User: The target is a ferritin-like domain-containing protein from Hyphomicrobiales: MAIQNMNDLFLYQLKDIYFAENQIVKALPKMSEKAIAPGLSEAFDAHLTETEEHVARLNRIFELIGQQPHGEECPAIEGIIEEAEELMGQIDRENTLDAALIAAAQAVEHYEITRYGTLAAWAGALGLDEVADILMQTLEEEHAADAALTDLGTDRINAASVDEIEEFKAAAG

The starting nanobody is: QVQLQESGGGLVQPGGSLRLSCAASGSTSRILIMGWYRQPPGKQREWVATILRVGKPYYADSVKGRFAISRDNAKNTVYLQMNDLKPEDTAVYYCNAINPDDDSWGQGTQVTVSS

Backbone model:
């Protein structure tokens, strides 16, 4: 179906992010199970609760615009998740696995940041002020989740460096 | 491989009450979001209520204050208490559950509000 105006585009992208959020809800428990560092596992569990709430907010948004909650397949999120799963299947070292998990999670967060920022701006331009406010709330939460992952990544990178240096020294000796 | 079965539908007079149940079976070890949707005659399916795994509920405006969603995670069951029912609540009600492996929908249960 052709996208003929801003309303069509907004609705299409809303369905895209709805699909994406439901995929992320499914992925987060799997990521939490794989995480080695307790802080990382806890961060994934906390974000799962937030992501479930984001789905509920999207249901509310669909209601506000008189539309059935419905997802359109999102190739972008599927690609991000697939690439992450393929990479993590090749990693045996615990510290390297956690670093890969953080990187994958941040790729997801930045996709969401991009989409929610765009959707919020479009909602505002369309005069859908309550919808825009809801989208901005989710955007703020995605920014916070990304910041938390950055902090964990910094700590995880430091730990991985120590382990790899010790392992390298042992092998060289 | 989660299977959902709704029950509790039926015929009720305006102002009456019904309690819908949806029991999950199969691979139920971690069900996440659960919810209720409905399809009125001749209309598209519409959202009614959502409940997060931690028990936080969300409602469509049309049912807020009249319907209450709850869940029992030990029994893998979600409930919809429907009070002060109106003719416009007539619909097939569907339960939905999400777990890490799939999205599941029930077969639906008919609710008819008529004098």
């Amino acid at each position: 179906m052709a996208i003929q105006n801003m309303n069509d585009l907004f609705l299409y992208q809303l369905k895209d992010i709805y699909f994406a959020e439901n995929q992320i809800v499914k992925a987060l428990p799997k990521m939490s199970e794989k995480a080695i560092a307790p802080g990382l596992s806890e961060a994934f569990d906390a974000h799962l609760t937030e992501t479930e709430e984001h789905v509920a907010r999207l249901n509310r948004i669909f209601e506000l615009i008189g539309q059935q909650p419905h997802g359109e397949e999102c190739p972008a999120i599927e690609g991000i998740i697939e690439e992450a799963e393929e990479l993590m299947g090749q990693i045996d070292r615990e510290n390297t696995l956690d670093a890969a998990l953080i990187a994958a999670a941040q790729a997801v967060e930045h996709y969401e940041i991009t989409r929610y920022g765009t959707l919020a701006a479009w909602a505002g331009a369309l005069g859908l002020d309550e919808v825009a406010d809801i989208l901005m709330q989710t955007l703020e939460e995605e920014h916070a989740a990304d910041a938390a992952l950055t902090d964990l990544g910094t700590d995880r990178i430091n730990a991985a460096s120590v382990d790899e240096i010790e392992e390298f020294k042992a092998a060289a000796g | 491989q989660v299977q959902l079965q709704e029950s509790g539908g039926g015929l009720v007079q305006p102002g009456g009450s019904l309690r819908l149940s949806c029991a999950a079976s199969g691979s139920t070890s971690r069900i996440l979001i659960m919810g209720w949707y409905r399809q009125p005659p001749g209309k598209q399916r519409e959202w009614v209520a959502t409940i997060l795994r931690v028990g936080k509920p969300y409602y469509a405006d049309s049912v807020k204050g009249r319907f209450a969603i709850s869940r029992d995670n030990a029994k893998n069951t979600v409930y919809l208490q429907m009070n002060d029912l109106k003719p416009e609540d007539t619909a097939v009600y569907y339960c939905n559950a999400i777990n890490p492996d799939d999205d599941s929908w029930g077969q639906g249960t008919q609710v008819t509000v008529s004098s």

Where do they meet?

Reply: Mainly on target helices, around Val25 to Pro29 and Thr49 to Glu63, numbering each chain sequentially. All structures and outcomes here are computed, not measured, and real binding may differ.

User: Does the Arg30Ile/Leu32Thr variant bind more tightly than the starting nanobody?

Reply: Yes, more tightly in the prediction, so it becomes the running best. In CDR1, Ile30 rests against target Pro29, as arginine did. The smaller Thr32 keeps target Val25 and trades Pro29 for Leu48, while binder Ile98 gains target Asn22. Neither mutation can be credited alone.

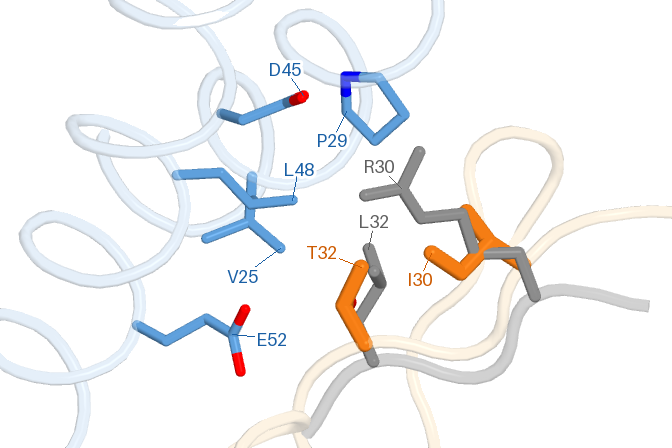
Arg30Ile/Leu32Thr near target Val25, Pro29 and Leu48, with old side chains gray, new ones orange and target residues blue. In every panel, a dashed line is a polar contact in that particular model; some don't hold up in repeat predictions, and the text doesn't count them.

User: Has binding improved with Thr32His/Ile33Leu?

Reply: No, predicted binding has declined. His32 hydrogen-bonds to target Glu52 and swaps Leu48 for Pro29, while Leu33 keeps isoleucine's partners. Binder Ile30 and Pro100 both lose target Pro29, so the bulkier histidine may be displacing them.

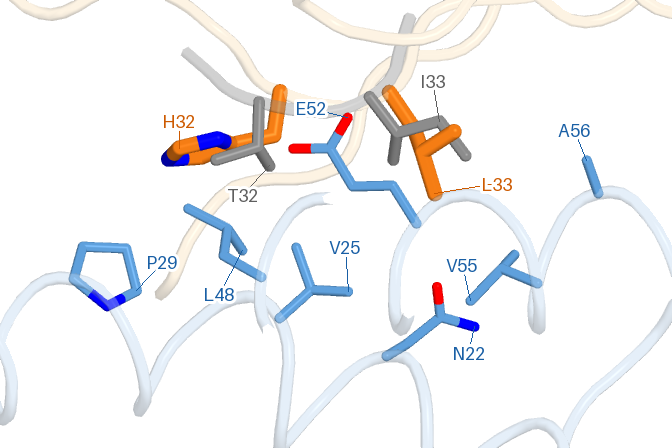
Thr32His/Ile33Leu near target Val25, Pro29, Glu52 and Val55.

User: How does Leu52Asp/Arg53Asp fare?

Reply: It is predicted to fare far worse. In CDR2, Leu52 lies against target Glu52 and Glu53, and Arg53 makes a backbone hydrogen bond with target Glu52. The variant has no reliable placement, plausibly because this acidic patch repels the aspartates.

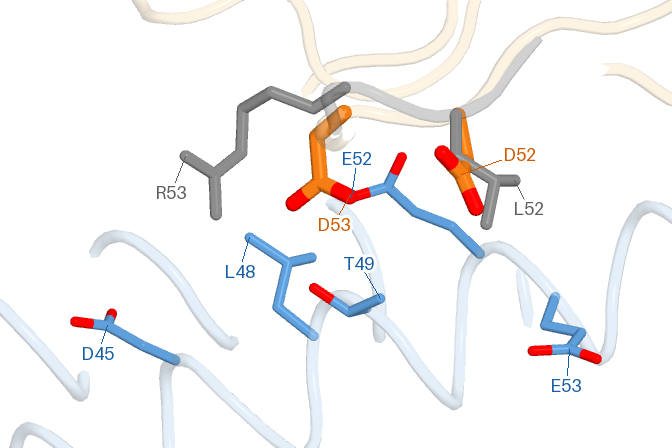
Leu52Asp/Arg53Asp laid onto the earlier pose, near target Glu52 and Glu53.

User: Does Arg53His/Val54Ile/Asn99Ser/Asp101Glu lose or gain affinity?

Reply: It gains predicted affinity and becomes the running best. His53 keeps the backbone bond to target Glu52, adds another hydrogen bond to it, and nestles against Leu48, Thr49 and Glu52. Ile54 settles on target Thr49, which valine only grazed. In CDR3, Ser99 and Glu101 merely brush target Lys26. The closer CDR2 fit is the likely cause, though it is not isolated.

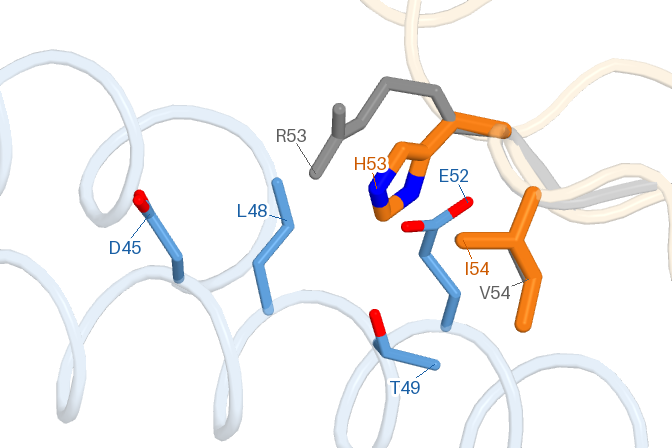
Arg53His/Val54Ile near target Leu48, Thr49 and Glu52.

User: Briefly: Thr28Val/Met34Ala and binding?

Reply: The pair improves modelled binding and is carried forward. Neither CDR1 position has a steady target contact before or after, so the contacts don't explain the gain.

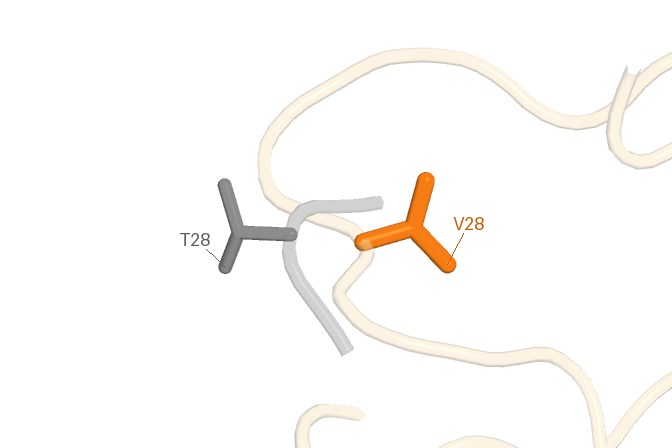
Thr28Val, with no target residue close enough to draw.

User: Does Leu52Lys/His53Asn bind more tightly than the running best?

Reply: No, it is expected to bind far less tightly, and no dependable pose emerges. Lysine might seem suited to target Glu52 and Glu53, but the packing supplied by leucine and histidine probably matters more than an opposite charge.

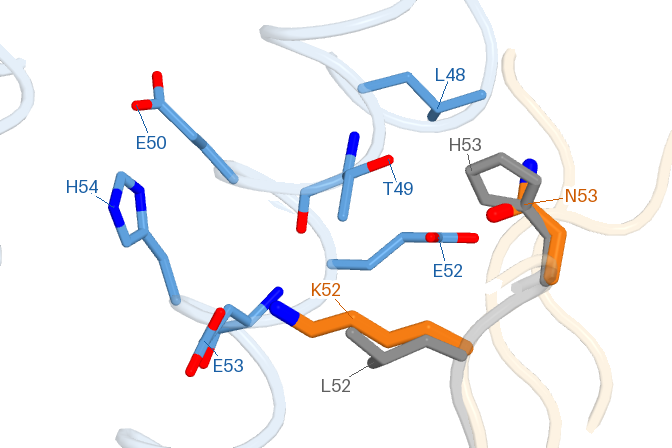
Leu52Lys/His53Asn laid onto the earlier pose, near target Thr49, Glu52 and Glu53.

User: Has binding improved with Val28Thr/Ile30Arg/Ile33Leu/Ser99Thr?

Reply: No, computed binding has declined sharply. Binder positions 28, 30 and 99 have little or no target contact either way, and Leu33 keeps isoleucine's contacts while adding target Val25. Elsewhere, binder Thr32 loses target Leu48, and framework Trp47 loses target Glu63. Leucine's different branching may disturb the fit, but the contacts hardly explain so large a drop.

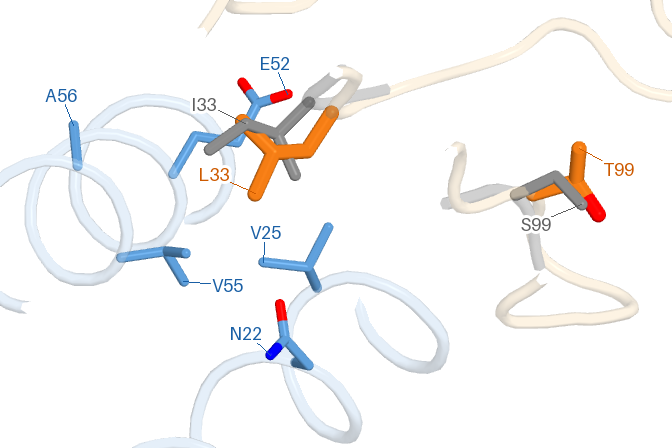
Ile33Leu/Ser99Thr near target Val25, Glu52 and Val55.

User: How does Tyr58Arg/Asp102Tyr fare?

Reply: Far worse, by prediction. Binder Tyr58 hydrogen-bonds to target Glu53 and lies against it and Ala56. The variant docks elsewhere, with Arg58 forming salt bridges to target Asp133 and Glu140, and binder residue 102 grazing target Thr114 instead of Lys26. Losing Tyr58 may remove an anchor for the original site.

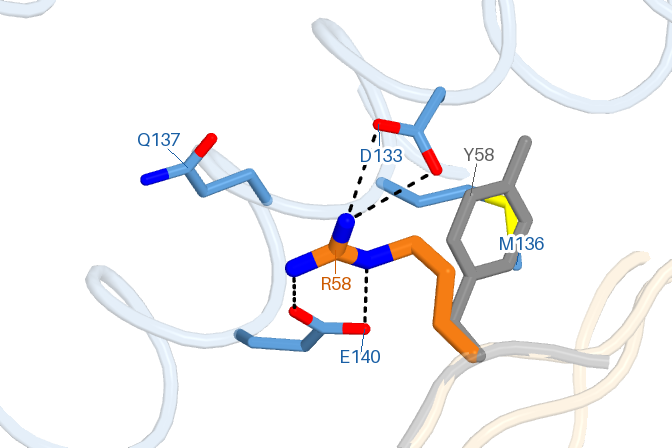
Tyr58Arg near target Asp133, Met136 and Glu140, with the old binder laid onto the new pose.

User: Does Ile33Ser/Leu52Trp lose or gain affinity?

Reply: It loses a great deal of predicted affinity and cannot be placed with confidence. Binder Ile33 and Leu52 both press on target Glu52, with Ile33 also covering target Val55. Serine may be too small and polar for that role, and tryptophan too bulky.

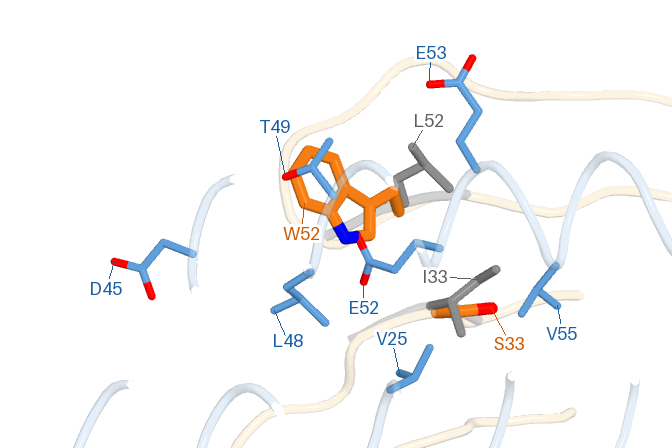
Ile33Ser/Leu52Trp laid onto the earlier pose, near target Glu52, Glu53 and Val55.

User: Briefly: Ile30Tyr/Thr32Arg/Ile33Pro/Pro100Tyr and binding?

Reply: They greatly impair modelled binding. Both tyrosines hydrogen-bond to target Glu33, and Arg32 gives up target Val25 while forming a salt bridge with Glu52. Pro33, which has no backbone NH, loses the backbone bond to target Glu52 and the Val55 contact. Tyr100 loses proline's backbone bond to target Lys30. The new polar contacts apparently cannot repay those losses.

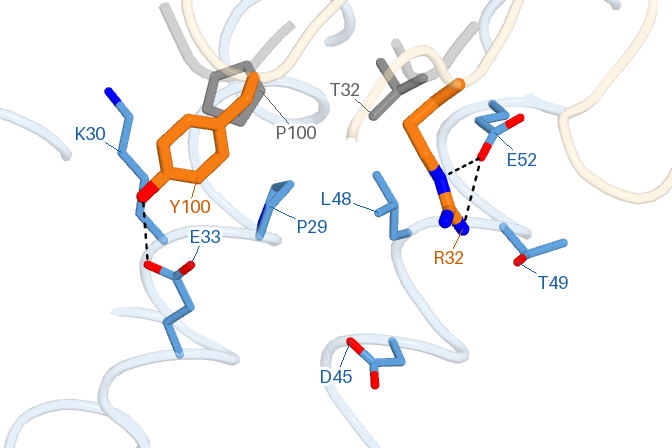
Thr32Arg/Pro100Tyr near target Lys30, Glu33, Leu48 and Glu52.

User: Does His53Ile/Ile98Met bind more tightly?

Reply: No, far less tightly in the prediction. Ile53 retains the backbone bond and packing at target Glu52 but loses the additional hydrogen bond, along with Leu48 and Thr49. Met98 touches target Asn22, Val25 and Lys26 as isoleucine did, so losing histidine is the likelier cause.

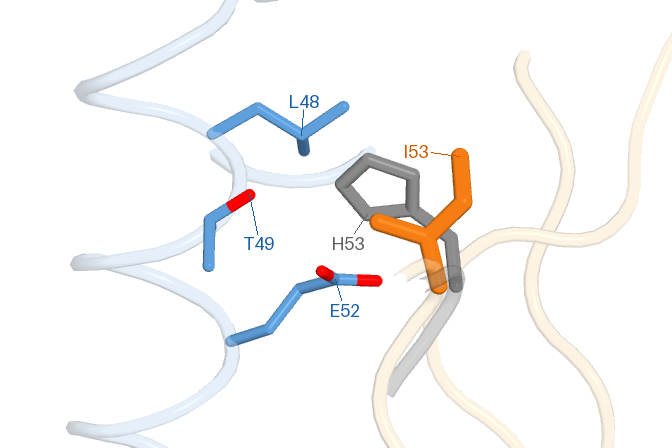
His53Ile near target Leu48, Thr49 and Glu52.

User: Has binding improved with Thr32Val/Asp103Glu?

Reply: No, predicted binding has declined, and the nanobody relocates. Its residue 32 leaves target Val25 and Leu48 for Ala121. Glu103 hydrogen-bonds to target His143, whereas aspartate skimmed Asn22 and Lys26. The contacts don't reveal why such conservative mutations change the pose.

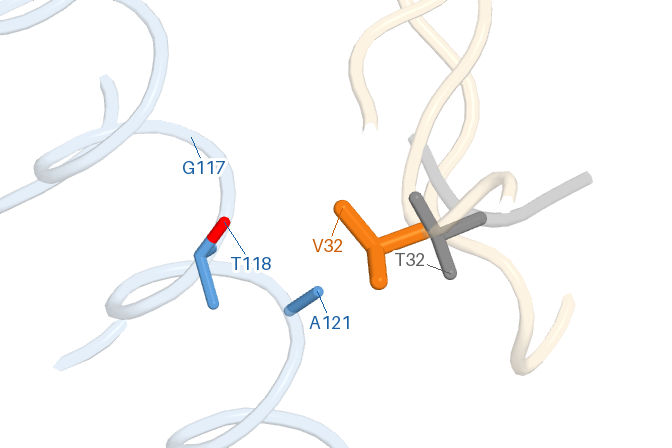
Thr32Val near target Gly117, Thr118 and Ala121, with the old binder laid onto the new pose.

User: How does Ile98Phe/Pro100Trp fare?

Reply: It is expected to fare far worse, with no trustworthy pose. In the running best, Ile98 fits against target Asn22, Val25 and Lys26, and Pro100 against target Pro29 and Lys30. Large aromatic rings may not fit between CDR3 and that helix.

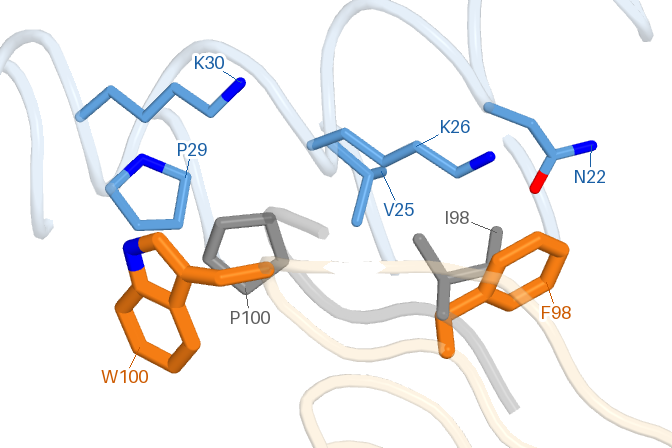
Ile98Phe/Pro100Trp near target Val25, Lys26, Pro29 and Lys30.

User: Does Ile98Leu/Pro100Leu lose or gain affinity?

Reply: It loses computed affinity heavily. Leu98 keeps the same partners, but Leu100 holds only target Pro29, losing Lys30 and its backbone bond. The pose shifts, and binder Ile33 and Tyr37 lose hydrogen bonds to target Glu52 and Asn59, respectively. Proline's rigidity may help keep the nanobody seated.

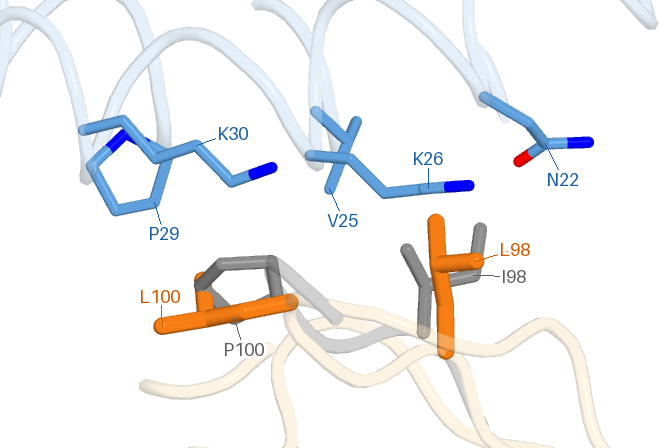
Ile98Leu/Pro100Leu near target Asn22, Val25, Pro29 and Lys30.

User: Briefly: Ser99Ile/Pro100Gly/Asp102Glu/Asp103Arg and binding?

Reply: They strongly impair predicted binding. Binder positions 99 and 102 stay peripheral, Arg103 hydrogen-bonds to target Asn22, and binder Glu101 gains a salt bridge to target Lys30. However, Gly100 gives up proline's hold on target Pro29 and Lys30, and framework Tyr37 and Gln44 lose target Asn59 and Gln68. A looser CDR3 could be responsible.

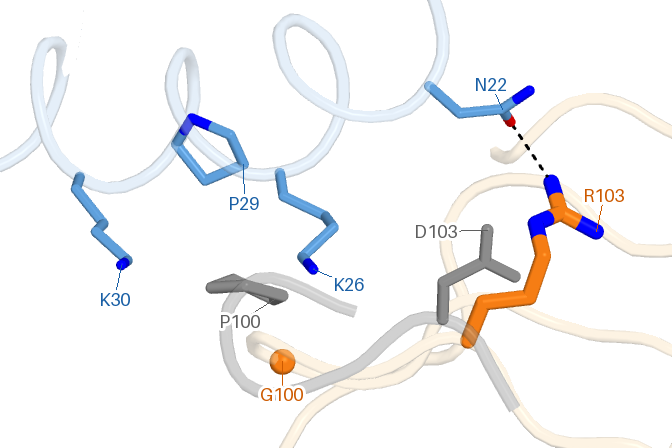
Pro100Gly/Asp103Arg near target Asn22, Lys26, Pro29 and Lys30.

User: Which design is best overall?

Reply: The one carrying Thr28Val/Arg30Ile/Leu32Thr/Met34Ala/Arg53His/Val54Ile/Asn99Ser/Asp101Glu. It has a confidently modelled interface and far better predicted binding than the start.

Its sequence is: QVQLQESGGGLVQPGGSLRLSCAASGSVSIITIAGWYRQPPGKQREWVATILHIGKPYYADSVKGRFAISRDNAKNTVYLQMNDLKPEDTAVYYCNAISPEDDSWGQGTQVTVSS

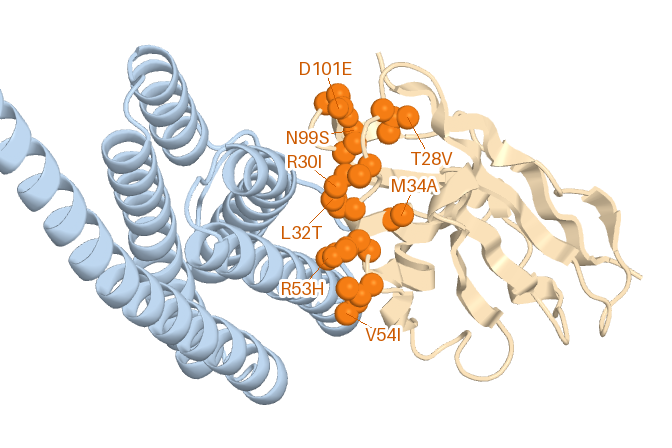
The whole final complex, with the target pale blue, the binder pale orange and side chains that differ from the start as orange spheres.

User: What does this target want from a binder?

Reply: The predictions favor close packing and hydrogen bonds around target Glu52, supplied by binder Ile33, Leu52 and His53. Beside them, small Thr32 and aliphatic Ile54 cover target Leu48 and Thr49, while binder Lys56 and Tyr58 offer target Glu53 a salt bridge and a hydrogen bond.

In CDR3, they favor branched Ile98 and rigid Pro100 against the target helix from Asn22 to Lys30. Framework aromatics Tyr37 and Trp47 extend the interface around target Asn59, though no variant alters them.

They disfavor charged or bulky replacements for binder Leu52, replacing Ile33, Tyr58 or Pro100, and trading backbone hydrogen bonds for new salt bridges. Because the mutations come in groups, each single-position preference remains an inference.